User: What chemical problem does this site pose for a nanobody?

Expert: The target, a secretion system C-terminal sorting domain-containing protein from Chryseobacterium, presents aromatic and aliphatic strand residues beside loops bearing both charges. A binder must cover the greasy parts while giving polar groups partners. Nothing here is measured: structures are predicted, and each effect is judged by how a model rates the interface.

User: Here are the sequences, with numbering sequential along each chain rather than by an antibody scheme.

Target: MAIDDLTWTCYSTLGVNESTKSVQLPIYPNPIKNSEYLYLNKKVNEILIYNSEGRLIKKSNLKSNSILINDLLKGMYFLKTENTTQKFIVN

Starting nanobody: QVQLVESGGALVQPGGSLRLSCAASGFTLSDSIVRWYRQAPGKEREWVAGMFVGDGITSYEDSVKGRFTISRDDARNTVYLQMNSLKPEDTAVYYCNVGDDGEYWGQGTQVTVSS

Backbone model:
Amino acid sequence: MAIDDLTWTCYSTLGVNESTKSVQLPIYPNPIKNSEYLYLNKKVNEILIYNSEGRLIKKSNLKSNSILINDLLKGMYFLKTENTTQKFIVN
Amino acid sequence: QVQLVESGGALVQPGGSLRLSCAASGFTLSDSIVRWYRQAPGKEREWVAGMFVGDGITSYEDSVKGRFTISRDDARNTVYLQMNSLKPEDTAVYYCNVGDDGEYWGQGTQVTVSS
């Protein structure tokens, strides 16, 4: 089996890459309150926050392992980086 | 120039199924966010479902969860909405919407669920 076959399967099939080797440590705190920082487990070049409908509401382009959560309505959100998307709750 | 074309809308009986398509040109969907909205006569447009295409993360409005499924075909630069167990309440014009700010809309495709 060619490496390319395994690569496309991993990327196009939910969970193959994540089920075999991905260590996706949760962002924290979750839930989070406004005026708190949401932390990642590594520094990333870009952090994007989307509301529950998938609309972009906050963006950070500074290399960082955190982002300030402020002025968000209570509810569910997504945090997206280059490699991952994780859900979190604002209380 | 970005264009989105929805298709697949039809008249179906309650309990039926349809698959809607959203074909994109002028950009590549693989790193985009695709959303489906619908608008029934006399109602505001409402969000139905969304997909972060790059990693396949999906979300659904509660009333369609378990009945509707978003999928993609990267080779055709197309996203689908599979709609099962359709109800009269699902009657609406369905729109696909893309972009981080939701800036691109298709023209819509009519779904009618009636006996």

What does Ser59→Arg + Asp100→Ser do? In CDR2, Ser59 grazes target Ser52 and Phe78. In CDR3, Asp100 hydrogen-bonds to target Tyr50, packs against it and Leu56, and pairs backbones with Leu56.

Expert: The variant scores below the starting design and has no reliable pose. Serine may be too short to reach Tyr50, or arginine too bulky.

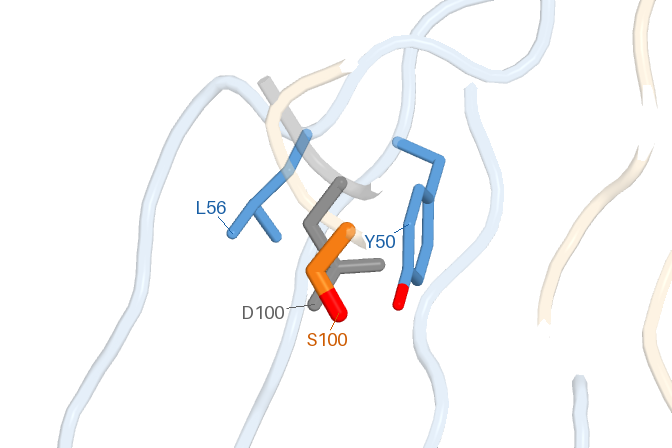
Asp100→Ser beside target Tyr50 and Leu56, with the old side chain gray, the new one orange and target residues blue. In every panel, a dashed line is a polar contact in that particular model; the text counts only contacts that most of the models share.

User: And Ile33→Leu + Phe52→Trp + Ile57→Val? Ile33, in CDR1, rests on target Tyr50. In CDR2, Phe52 lies against target Tyr50, Phe78 and Lys80, while Ile57 brushes Phe78 and Thr85.

Expert: A predicted loss, with the placement uncertain. All three stay hydrophobic, so shape may matter.

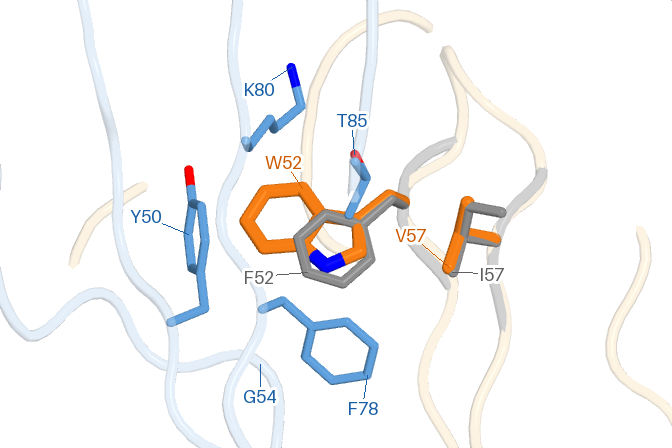
Phe52→Trp + Ile57→Val, overlaid on the earlier pose near target Tyr50, Phe78 and Thr85.

User: What about Phe52→Gly + Asp55→Lys + Ile57→Pro? Besides those CDR2 contacts, this involves Asp55's hydrogen bond to target Thr85.

Expert: It scores below the start, without a dependable pose. Ring removal, charge reversal and a constrained backbone could each contribute.

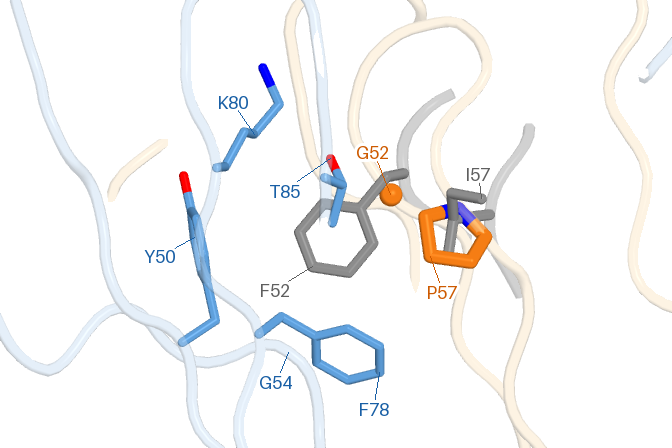
Phe52→Gly + Ile57→Pro, overlaid on the earlier pose near target Tyr50, Phe78 and Lys80.

User: Ser32→Asp + Ile33→Leu + Ile57→Leu? Ser32, in CDR1, has no lasting contact; the isoleucines touch target Tyr50, Phe78 and Thr85.

Expert: The prediction is a loss, and the docking is unresolved. Leucine branches differently and may fit poorly, but the added charge confounds that reading.

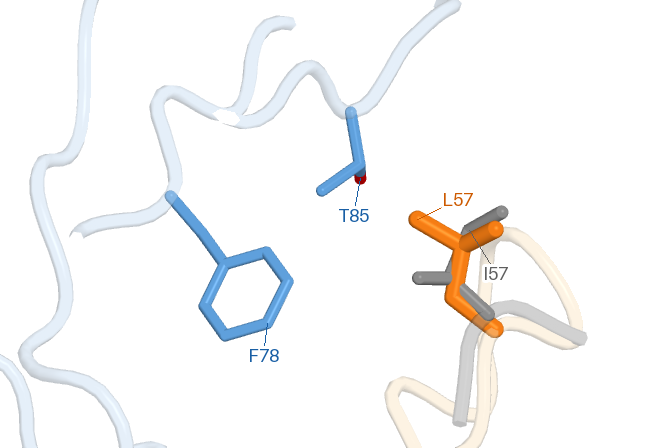
Ile57→Leu, overlaid on the earlier pose near target Phe78 and Thr85.

User: Asp55→Ala + Asp100→Tyr replaces the aspartates bonded to target Thr85 and Tyr50. How does it fare?

Expert: Below the start, with no trustworthy pose. Losing either carboxylate might be responsible, as might tyrosine's bulk.

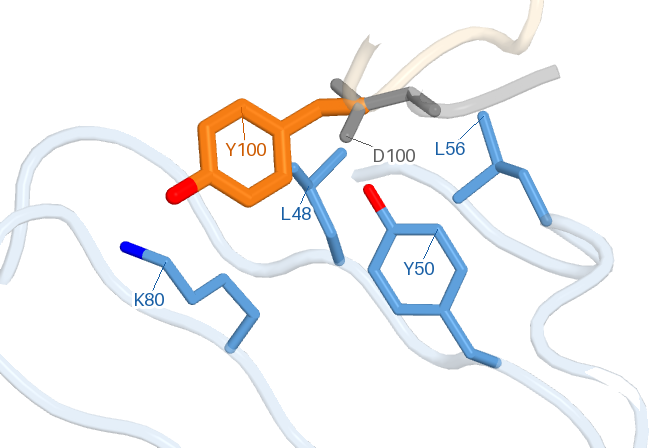
Asp100→Tyr near target Leu48, Tyr50, Leu56 and Lys80.

User: Phe52→His + Asp100→Tyr + Asp101→Arg? The first two flank target Tyr50, and Asp101 skims target Leu56.

Expert: This is a predicted loss, and the model cannot settle on a pose. Histidine's polarity or the more positive CDR3 could be at fault.

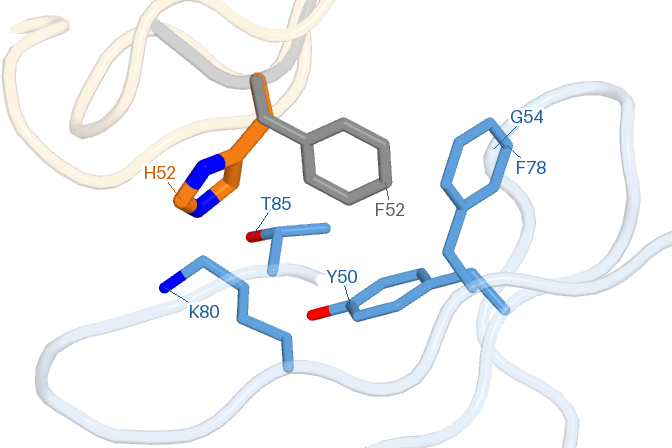
Phe52→His, overlaid on the earlier pose near target Tyr50, Phe78 and Lys80.

User: Arg35→Met + Phe52→Ile + Asp100→Glu? Arg35, in CDR1, hydrogen-bonds to target Gly54's backbone; the others contact Tyr50 and its neighbours.

Expert: The start stays the incumbent, as this scores below it with an uncertain placement. Methionine cannot donate arginine's bond, isoleucine lacks a flat face, and glutamate may overreach.

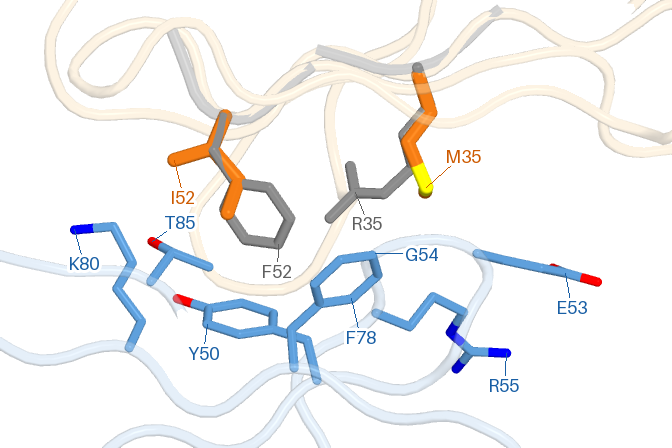
Arg35→Met + Phe52→Ile, overlaid on the earlier pose near target Tyr50, Gly54 and Phe78.

User: What does Ile33→Val do to the residue resting on target Tyr50?

Expert: It brings a predicted gain and becomes the incumbent. Val33 packs against target Gly54 as well as Tyr50. Dropping one carbon while keeping the branch probably allows a closer fit.

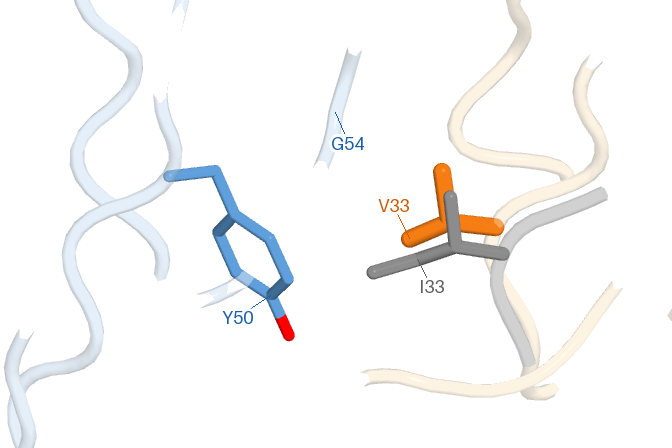
Ile33→Val beside target Tyr50 and Gly54.

User: And Asp55→Met? In this incumbent, Asp55 hydrogen-bonds to both the backbone and side chain of target Thr85.

Expert: The predicted loss is large, leaving no reliable pose. A long, greasy side chain seems ill-suited to this polar spot.

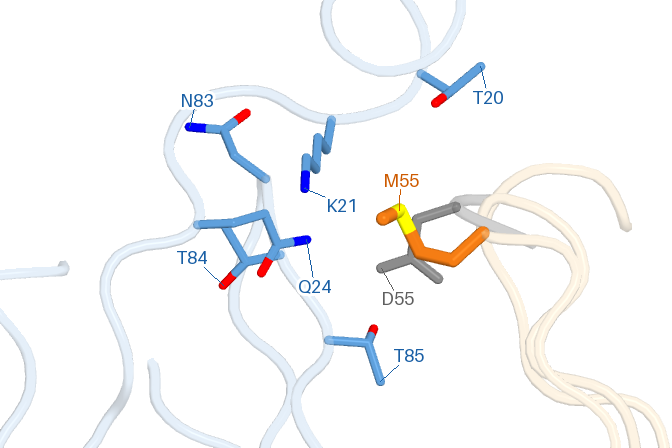
Asp55→Met near target Asn83, Thr84 and Thr85.

User: Asp55→Leu + Thr58→Gln? Asp55 has those Thr85 bonds, while Thr58, also in CDR2, makes no consistent contact.

Expert: It scores far below the incumbent, with the docking unresolved. Leucine may repeat methionine's problem, although glutamine's role is unknown.

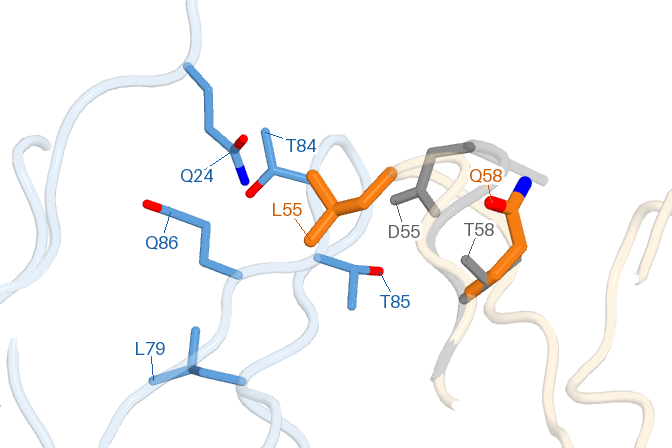
Asp55→Leu + Thr58→Gln, overlaid on the earlier pose near target Thr84, Thr85 and Gln86.

User: Gly54→Lys + Ser59→Asn + Asp101→Gln? The binder's Gly54, in CDR2, has no stable partner. Ser59 now bonds to target Ser52's backbone and packs against Phe78; Asp101's backbone bonds to target Arg55.

Expert: This variant scores above the incumbent and replaces it. Lys54 adds a hydrogen bond to target Glu82's backbone, while Asn59 and Gln101 preserve the earlier contacts. Lysine's reach is a plausible explanation, but no mutation is isolated.

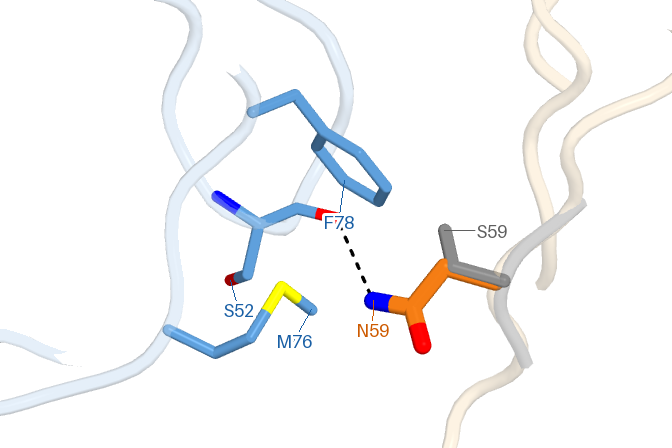
Ser59→Asn beside target Ser52, Met76 and Phe78.

User: Arg35→Pro + Phe52→Arg + Gln101→Gly? Arg35 bonds to target Gly54 despite the like charge of nearby Arg55. Phe52 covers target Tyr50, Phe78, Lys80 and Thr85, and Gln101's backbone holds Arg55.

Expert: A large predicted loss follows, with no credible placement. Proline may distort the strand, and arginine would put positive charge near target Lys80.

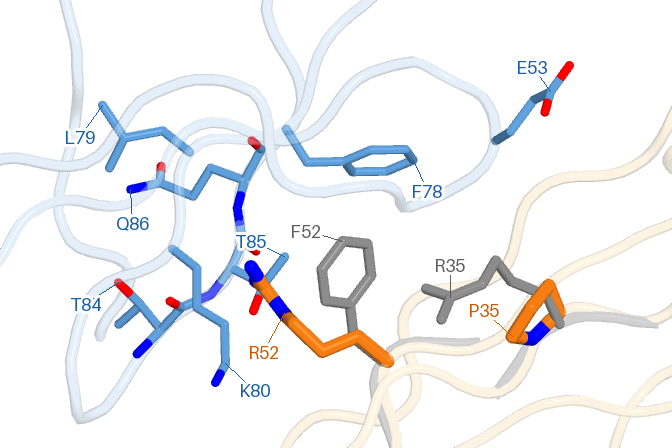
Arg35→Pro + Phe52→Arg, overlaid on the earlier pose near target Glu53, Phe78 and Lys80.

User: What about Gln101→Trp alone, at that backbone bond to target Arg55?

Expert: It scores level with the incumbent, which stays. Trp101 keeps the bond and packs against target Leu56, but binder Asp55 loses its bond to Thr85's backbone. These effects may cancel.

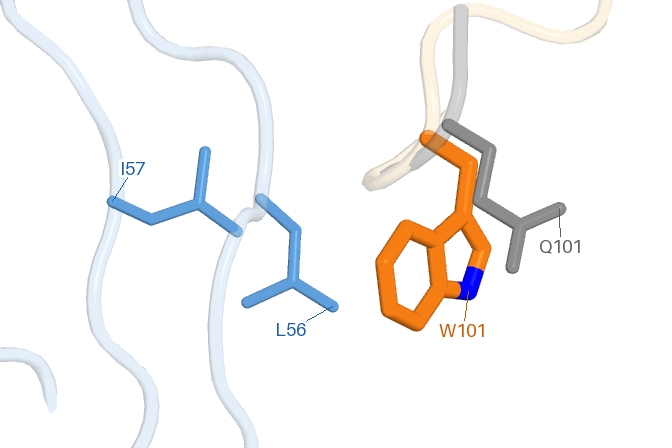
Gln101→Trp near target Leu56 and Ile57, with the old binder overlaid on the new pose.

User: Asp55→Ser + Gly102→Glu? Asp55 bonds to and packs against target Thr85; Gly102, in CDR3, grazes target Arg55.

Expert: A predicted gain makes this the incumbent. Ser55 only brushes Thr85, and Glu102 finds no steady partner. Elsewhere, binder Glu103 forms a salt bridge with target Arg55, Arg35 packs against Arg55, and Asp31's backbone bonds to target Lys80. The backbone bonds from Asp100 to Leu56 and Gln101 to Arg55 disappear.

The benefit may come from this rearrangement, though neither mutation can claim it alone. Aspartate's bonds to Thr85 appear dispensable here.

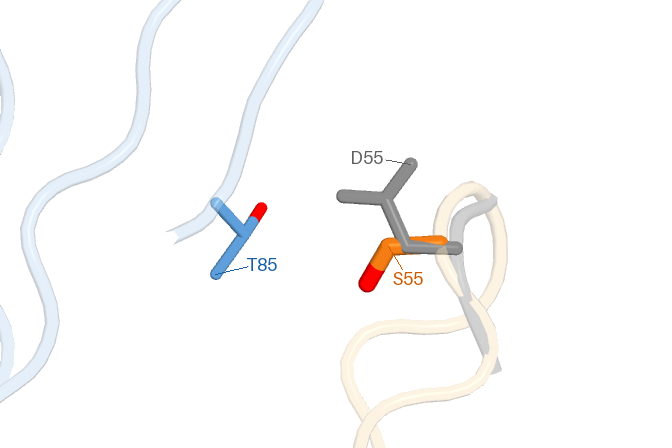
Asp55→Ser beside target Thr85, with the old binder overlaid on the new pose.

User: And Phe52→Trp by itself, where the ring meets target Tyr50, Phe78, Lys80 and Thr85?

Expert: The prediction is essentially unchanged, so Phe52 stays. Tryptophan trades target Lys80 for Gly54 and keeps the rest, while binder Arg35 stops packing against Arg55. Either ring seems to fit, so tryptophan need not explain the earlier loss that included it.

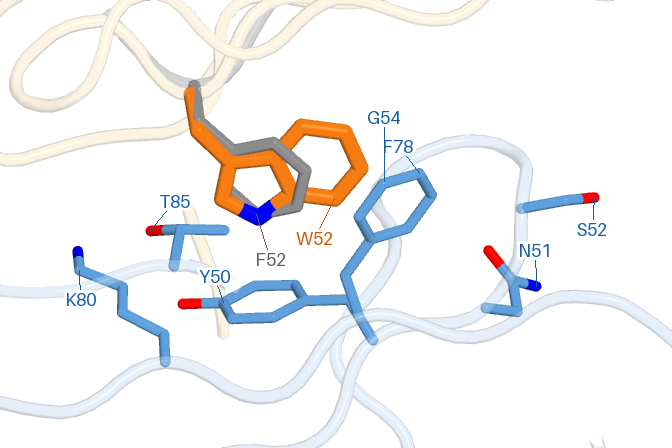
Phe52→Trp among target Tyr50, Gly54, Phe78, Lys80 and Thr85.

User: Ile57→Pro + Asp100→Phe? Ile57 now packs against target Phe78 and Thr85. Asp100 still bonds to target Tyr50 and lies against it and Leu56.

Expert: The variant falls far below the incumbent. Pro57 retains its packing and Ser55 gains a bond to Thr85, but Phe100 has no steady contact. Binder Asp31, Lys54 and Asn97 lose their bonds to target Lys80, Glu82 and Arg55, respectively. Losing aspartate is the likelier cause, though proline may contribute.

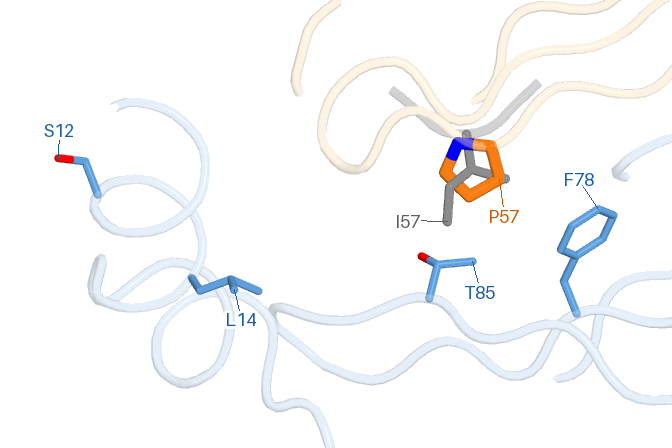
Ile57→Pro near target Phe78 and Thr85.

User: Which design is best overall?

Expert: The one carrying Ile33→Val + Gly54→Lys + Asp55→Ser + Ser59→Asn + Asp101→Gln + Gly102→Glu. It scores far above the start, with moderate confidence in the predicted interface.

Final nanobody: QVQLVESGGALVQPGGSLRLSCAASGFTLSDSVVRWYRQAPGKEREWVAGMFVKSGITNYEDSVKGRFTISRDDARNTVYLQMNSLKPEDTAVYYCNVGDQEEYWGQGTQVTVSS

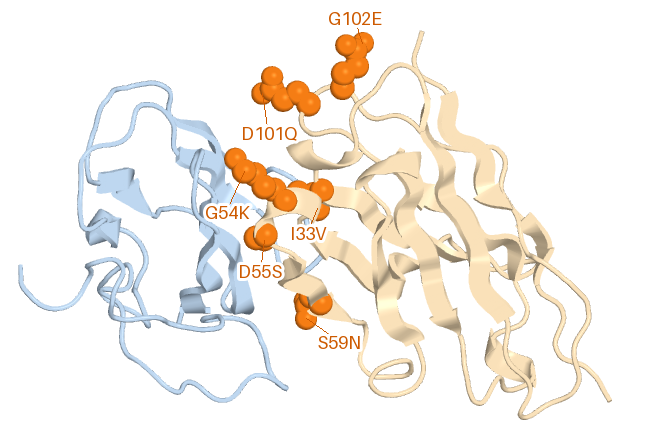
The final complex, with the target pale blue, the binder pale orange and side chains differing from the start as orange spheres.

User: What does this target want from a binder?

Expert: The predictions favor compact valine at binder position 33, an aromatic ring at 52 and hydrophobic Ile57, together covering target Tyr50 and Phe78. Asp100 bonds to Tyr50; every variant replacing it loses, though all carry other mutations.

Polar partners surround this patch. Binder Arg35, Lys54 and Asn59 bond to the backbones of target Gly54, Glu82 and Ser52. Framework Tyr37 and Trp47 hold target Glu53, while Tyr37, Asn97 and acidic Glu103 engage target Arg55.

The predictions favor a small polar residue at binder position 55 and argue against a long hydrophobic one. More tentatively, they discourage removing Arg35, Asp100 or the large hydrophobic ring at 52.